# Fitting a nanobody to a nuclear transport factor 2 family protein

How do you cover a surface that is greasy in one place and charged in the next? On this nuclear transport factor 2 family protein from Prevotellaceae, phenylalanines and alanines share a site with lysines, arginines and exposed backbone. A binder has to bury the nonpolar groups without leaving the polar ones short of partners.

The target sequence: MELSKEDTAQMLKLCDTAMEQLKAKDYNHVLASLYEYTDSTQEIKPLSEKTRKRYLNKFKTFPVLEYTRIYYSFQLEGCNDVKYAVTFATAEQAGTPEPAKTSYMFNPVKVDGTWKLCVKTPADQIDMTLR

The starting nanobody: QVQLQESGGGLVQPGGSLRLSCAASGTNLRYKLMGWYRQAPGKERELVASIYNPRFIDYAESVEGRFTISRDNVKNTLYLQMNSLKPEDTAMYYCRDENTDSWGQGTQVTVSS

Structure prediction before any mutation:
Amino acid sequence: MELSKEDTAQMLKLCDTAMEQLKAKDYNHVLASLYEYTDSTQEIKPLSEKTRKRYLNKFKTFPVLEYTRIYYSFQLEGCNDVKYAVTFATAEQAGTPEPAKTSYMFNPVKVDGTWKLCVKTPADQIDMTLR
Amino acid sequence: QVQLQESGGGLVQPGGSLRLSCAASGTNLRYKLMGWYRQAPGKERELVASIYNPRFIDYAESVEGRFTISRDNVKNTLYLQMNSLKPEDTAMYYCRDENTDSWGQGTQVTVSS
Repeated sequence: MELSKEDTAQMLKLCDTAMEQLKAKDYNHVLASLYEYTDSTQEIKPLSEKTRKRYLNKFKTFPVLEYTRIYYSFQLEGCNDVKYAVTFATAEQAGTPEPAKTSYMFNPVKVDGTWKLCVKTPADQIDMTLR
Repeated sequence: QVQLQESGGGLVQPGGSLRLSCAASGTNLRYKLMGWYRQAPGKERELVASIYNPRFIDYAESVEGRFTISRDNVKNTLYLQMNSLKPEDTAMYYCRDENTDSWGQGTQVTVSS
């Protein structure tokens, strides 16, 4: 299935918006807009309070000082990846020779006809690389 | 070609201790964000702890004060010291390289009387 230019633009806009909100430390907005896949119900729903608290702690511990999109791969409504390199501390702040970096990943998914950002999907299973 | 191999799991009584190890190859753990995750049957995989260096450590609320994440950069090995173990800590434990999204195959921890 080929991606439309509109689908690509919508997914990238959602992801870049989330990254800008993280850079601005507007965590409540980002967390309120995020979704998660729940294995027990096999549904994609807004973050549970437990997951919301978990990601709030992650964002505060590893804040987004700077980010760069590494890649995206858009295939199907539920098989989309966008990955960002994130600098969360300068070399001085971290006490290291280089700035401290990690990556953040989002999974755009279509929920009831609307694109949403998901922090976990069925496609994120650990054994996906075996095929 | 990042490869992560966990070890140190086992059966332990409540209140006991275990130390998990994650040996890394194909990557240098120095200057990388590394994490321990766990998954119990029928539950979602969850973060247990992550470490970049002593200044940047994150623990799940349920394990804070009981578990300690650390690493040995010479041995290129990540550790999880688990003290005061409870039955709810029973799970398959995985290490993860947060930068490359690489996972180990896991080591089972079972806390049972």

All structures here are computed, and the effect of each mutation is inferred from those predictions, not measured. Residues are numbered sequentially along each chain, not by an antibody scheme. Each mutant is built on and compared with the template, the best nanobody so far.

## 1. Y52F, D58Y, Y59P

The sequence containing Y52F, D58Y and Y59P is predicted to bind more tightly, and becomes the template. In CDR2, F52 keeps the tyrosine's contacts with target F88 and A100 and adds A94 and T96. Y58 gives up a salt bridge to target R54, but hydrogen-bonds to its backbone and packs against N57, K58 and F62. P59 only grazes target N57. Broader packing plausibly helps, though the pose also shifts and no mutation can take sole credit.

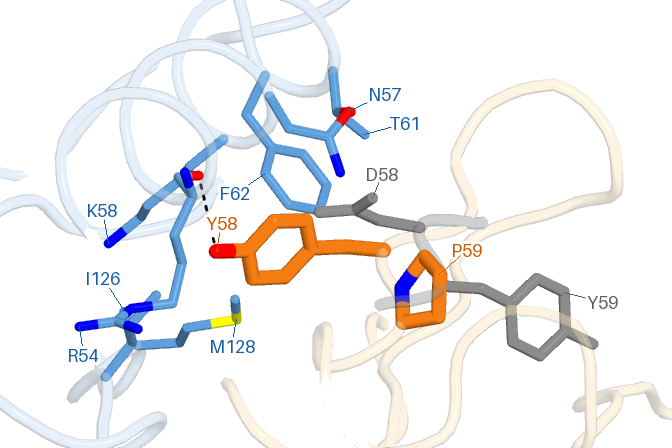
D58Y and Y59P near target R54, N57, K58 and F62, with old side chains in gray, new ones in orange and target residues in blue. The close-ups each come from a single predicted structure, whose polar contacts are dashed; a bond that most other predictions lack is treated as absent in the text.

## 2. R55F, I57S, P59E

Following R55F, I57S and P59E, the binder is expected to bind far less tightly. These CDR2 positions only brush the target, at Q93, T61 and N57 respectively, and F55 loses even that. The binder's Y58 also loses its hydrogen bond to target R54, so the mutations may unsettle the loop that presents it.

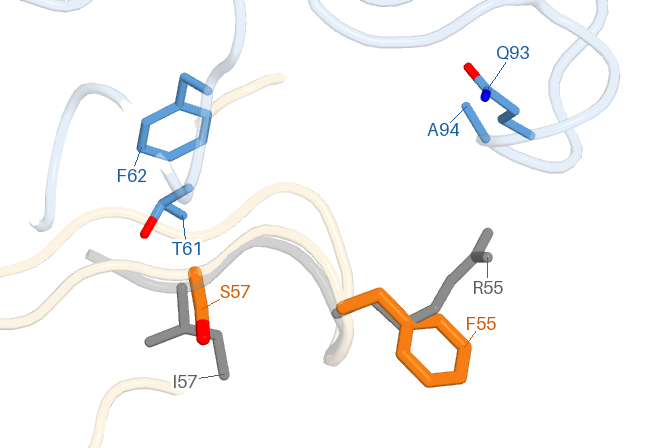
I57S and R55F beside target T61, F62, Q93 and A94.

## 3. Y31I, F56L, E98V

With Y31I, F56L and E98V, predicted affinity falls sharply. In the template, Y31 rests on target T96 and P97, F56 on F88 and A89, and E98 on M128. All three replacements are aliphatic, so greasiness alone seems insufficient, but the mutant has no reliable pose to show what fails.

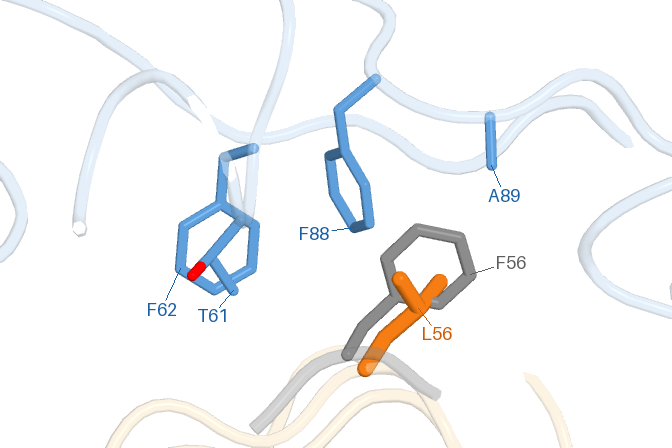
F56L near target F62, F88 and A89.

## 4. F52E, P59A

The F52E, P59A variant is predicted to lose much of its affinity, and finds no convincing placement. P59 has little contact to lose, whereas F52 sits among target F88, A94, T96 and A100. Burying a carboxylate in that mostly nonpolar patch is the likelier cost.

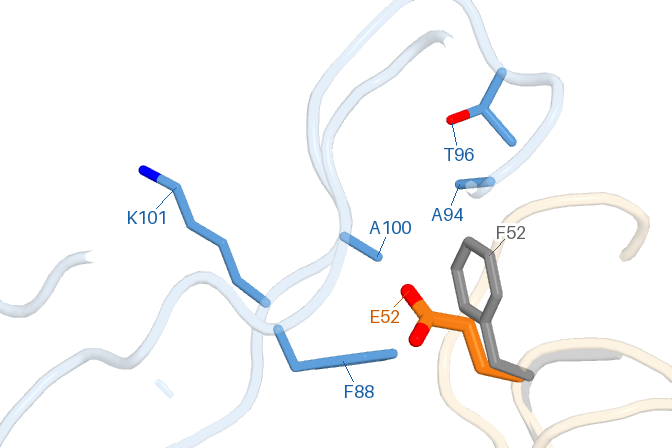
F52E, laid onto the template's pose, among target F88, A94, T96 and A100.

## 5. Y31W, F56I, R96T

The Y31W, F56I, R96T variant's modelled grip is far looser. W31 preserves the packing on target T96 and P97, but I56 holds only F88 and lets go of A89. The binder's new T96 loses the arginine's faint contact with target T129. The pose shifts too, breaking a salt bridge from binder D101 to target R131, so the damage may be spread out.

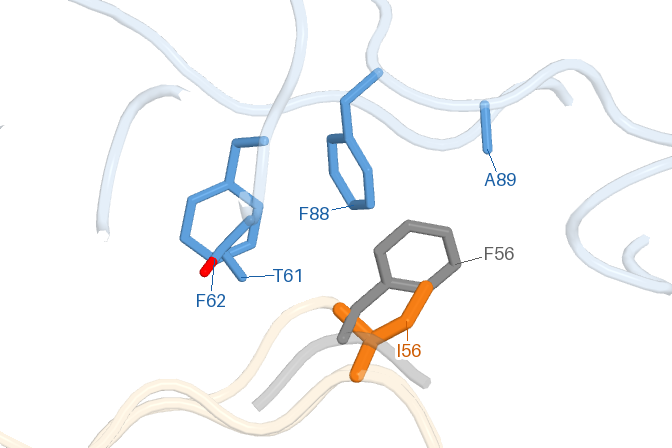
F56I near target F62, F88 and A89.

## 6. Y31N, L33Y, Y58Q

Incorporating Y31N, L33Y and Y58Q is expected to reduce affinity greatly, and no dependable pose emerges. The mutations remove rings from target T96 and P97 and from the R54 helix, while putting one where L33 fits against target F62 and T102. Lost packing and crowding are both plausible.

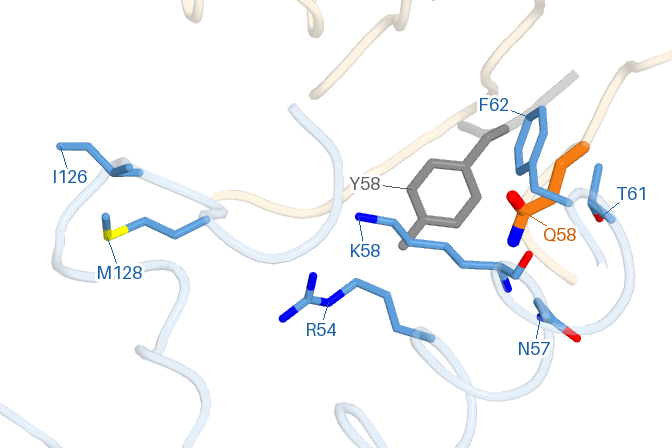
Y58Q beside target R54, N57, K58 and F62.

## 7. R30K, Y31V, F56Y

The sequence containing R30K, Y31V and F56Y is predicted to bind more tightly, and takes over as the template. K30 skims target G95 and T96, as the arginine did. V31 keeps target T96 but releases P97, and Y56 retains the ring packing on F88 and A89. These contacts do not explain the gain, though they suggest that position 31 can do without a ring.

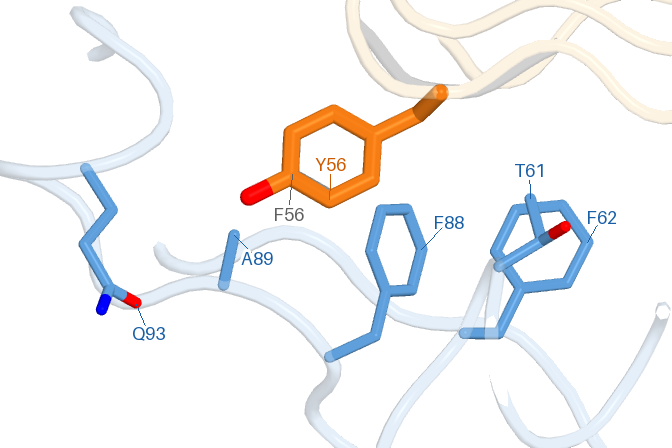
F56Y near target F88, A89 and Q93.

## 8. L33T, R96N, N99V

Following L33T, R96N and N99V, the binder should bind far less tightly, according to the prediction. T33 gains a hydrogen bond to the backbone of target K101 but leaves F62, and N96 makes no lasting contact. Valine cannot reproduce N99's side-chain hydrogen bond to that same K101 backbone, and the backbone pairing with target L130 also disappears as the pose moves. The new contacts apparently cannot replace the old.

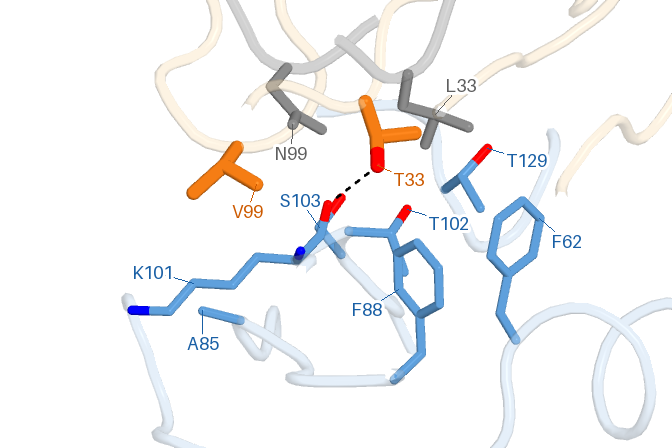
N99V and L33T around target F62, K101, T102 and T129.

## 9. K30R, V31Y, Y58D

With K30R, V31Y and Y58D, computed affinity falls a long way. All three restore starting residues. R30 remains marginal, and Y31 regains target P97. D58 recovers the salt bridge to target R54 and keeps F62, but surrenders N57, K58, I126 and M128, while binder N99 loses target L130. An exposed ion pair is probably poor payment for the ring's reach.

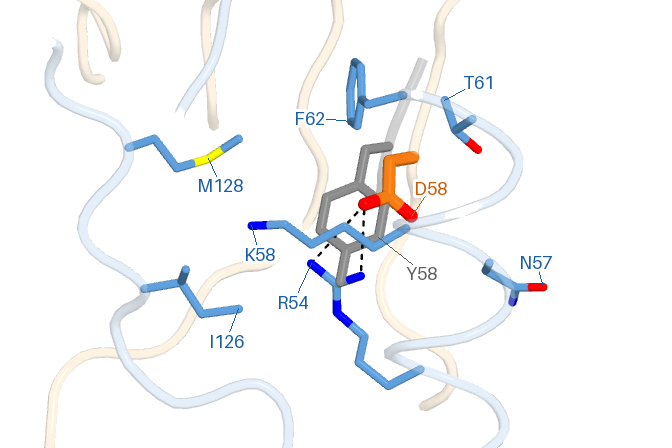
Y58D among target R54, N57, K58, F62, I126 and M128.

## 10. V31F, Y56D, N99F

The V31F, Y56D, N99F variant is expected to lose affinity heavily, and its placement is uncertain. F31 adds bulk by target T96, D56 puts charge where a ring covered F88 and A89, and F99 has no side-chain group to hydrogen-bond with K101. Any of these could be responsible.

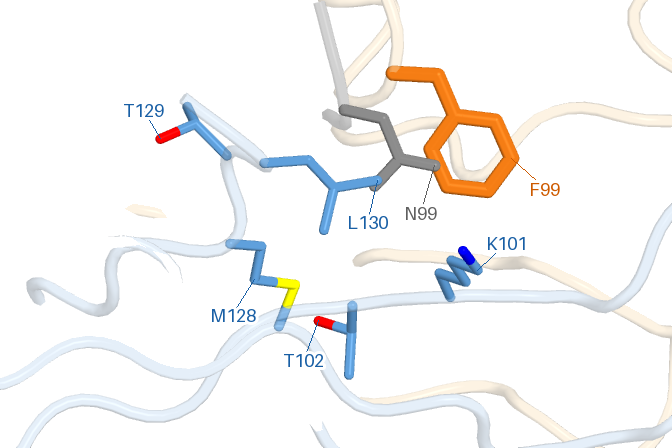
N99F, laid onto the template's pose, near target K101, T102 and L130.

## 11. S50W, F52Q, E98I

The S50W, F52Q, E98I variant's predicted grip is much looser, with no trustworthy pose. S50 and E98 both lie against target M128, where a tryptophan may not fit. Q52 is uncharged, but still offers a polar amide to the nonpolar patch around target F88.

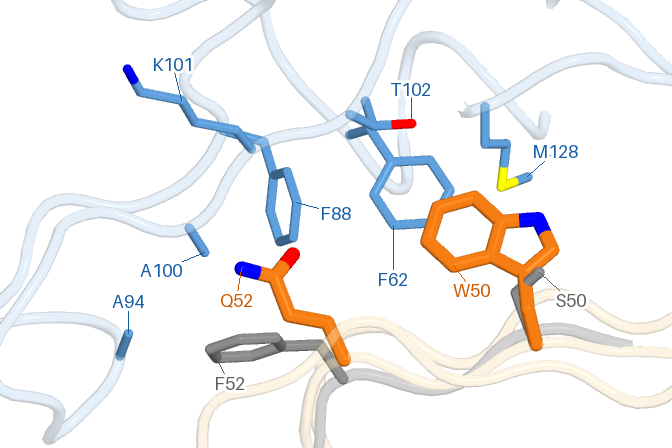
F52Q and S50W, laid onto the template's pose, near target F88, A100 and M128.

## 12. T100V, D101G

Incorporating T100V and D101G is predicted to boost affinity, making this the template. In CDR3, T100 only grazes target R131, whereas V100 hydrogen-bonds to it through its own backbone. G101 abandons the aspartate's salt bridge with target R131 and most of its contact with T129. Glycine's flexibility may let the backbone settle against the target's tail, although the two mutations are not tested separately.

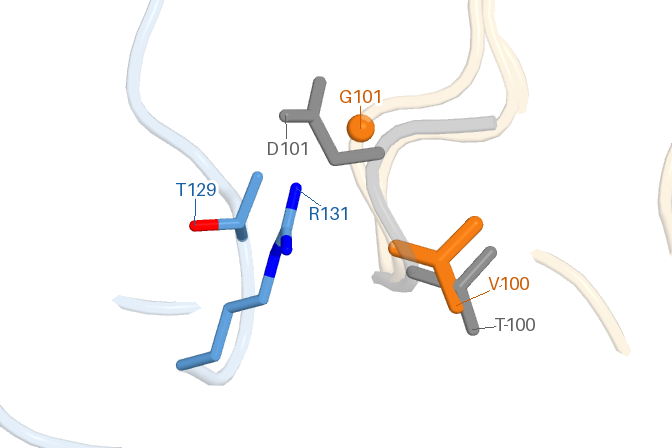
D101G and T100V beside target T129 and R131.

## 13. K32S, Y58D, V100T

The sequence containing K32S, Y58D and V100T is predicted to bind far more loosely. Position 32 has no stable contact either way. D58 again pairs with target R54 at the expense of N57 and K58, and T100 loses the hydrogen bond to R131. Binder N99 also lets go of target K101. New hydrogen bonds from CDR2 to target Q93 and A94 do not appear to compensate.

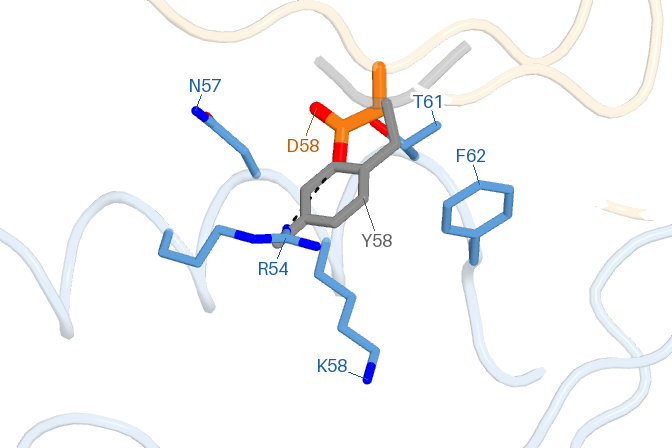
Y58D beside target R54, N57, K58, T61 and F62.

## 14. F52L, I57L

Following F52L and I57L, the binder is expected to bind much less tightly, and no clear pose is found. Both mutations conserve hydrophobicity. Since I57 scarcely reaches target T61, suspicion falls on position 52, where leucine may not fill the space between target F88, A94, T96 and A100 as a flat ring does.

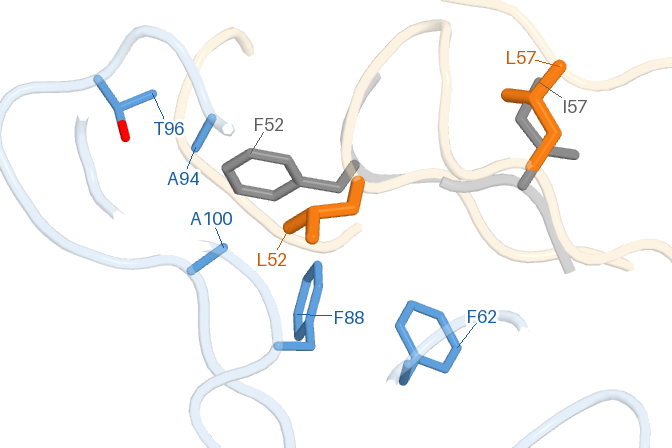
F52L and I57L, laid onto the template's pose, near target F62, F88, A94 and A100.

## 15. L33Y, Y56L, I57S

With L33Y, Y56L and I57S, modelled affinity falls steeply and the pose is unresolved. Y33 may crowd target F62, L56 removes the ring from F88 and A89, and S57 shrinks a residue at the edge of the interface. Each has appeared in a much weaker predicted binder before, but never alone.

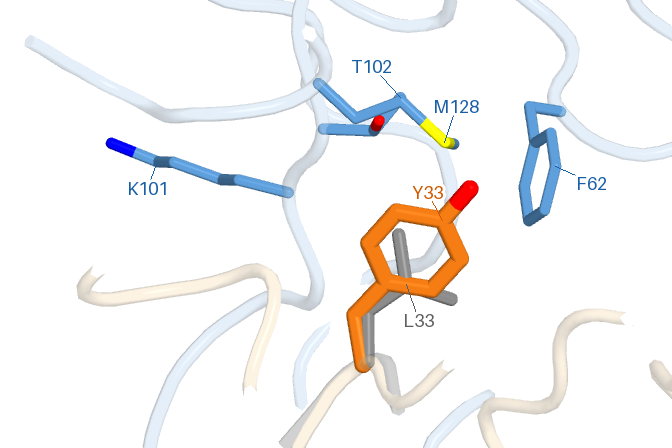
L33Y, laid onto the template's pose, near target F62, K101 and T102.

## 16. Y56M, V100L

The Y56M, V100L variant is predicted to lose affinity, though less drastically. M56 still packs on target F88 and A89, perhaps less snugly than a rigid ring. L100 only brushes target T129 and R131, and the backbone hydrogen bond is gone. Added framework contacts with target I126 seem not to make up the difference.

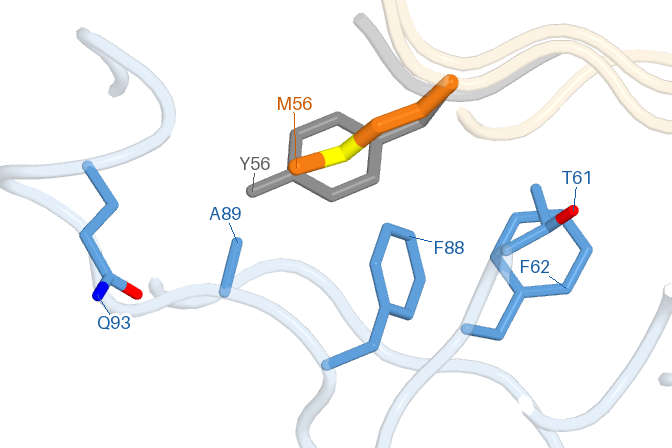
Y56M near target F88, A89 and Q93.

## 17. F52V, R55Q, G101H

The F52V, R55Q, G101H variant's computed grip is far looser, and it has no credible pose. R55 and G101 make only glancing contacts, with target Q93 and T129, though histidine could restrict the CDR3 backbone. V52 is probably too short to span the patch from target F88 to T96.

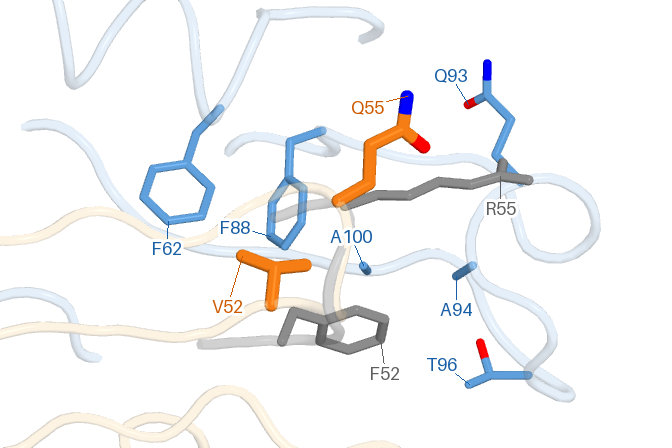
F52V and R55Q, laid onto the template's pose, near target F88, Q93, A94 and A100.

## What this target wants

The best design is mutant 12, which carries R30K, Y31V, Y52F, F56Y, D58Y, Y59P, T100V and D101G. It is predicted to bind far better than the starting nanobody, with a confidently modelled interface.

Its sequence: QVQLQESGGGLVQPGGSLRLSCAASGTNLKVKLMGWYRQAPGKERELVASIFNPRYIYPAESVEGRFTISRDNVKNTLYLQMNSLKPEDTAMYYCRDENVGSWGQGTQVTVSS

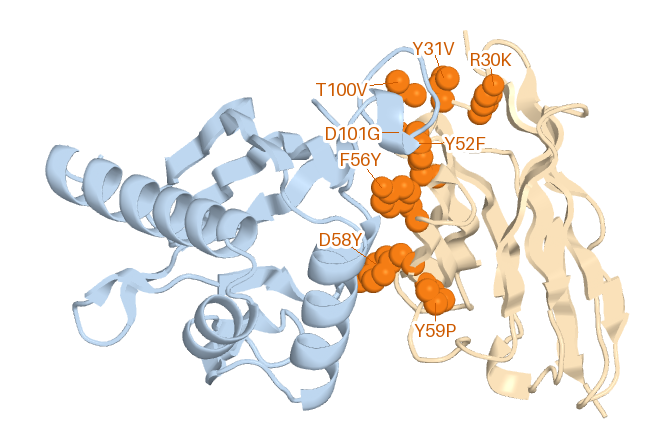
The final complex, with the target in pale blue, the binder in pale orange and side chains that differ from the start as orange spheres.

The predictions favor aromatic rings in CDR2: phenylalanine at 52 against target F88, A94, T96 and A100, tyrosine at 56 over F88 and A89, and tyrosine at 58 along the R54 helix and F62. In CDR1, they favor modest nonpolar side chains, with V31 on target T96 and L33 on F62.

In CDR3, they favor hydrogen bonds that involve backbone. Binder N99 engages target K101 and L130, R96 reaches the backbone of I126, and V100, followed by glycine, bonds to R131. Binder E98 adds packing on target M128, as do framework Y37 and E44 on I126 and P122.

The predictions argue against replacing the CDR2 rings with polar or aliphatic residues, putting tyrosine at 33, or making 99 hydrophobic. They also discourage trading the ring at 58 for a salt bridge, however inviting the target's arginine looks. Because mutations always arrive in groups, these preferences are patterns across mutants, not isolated effects.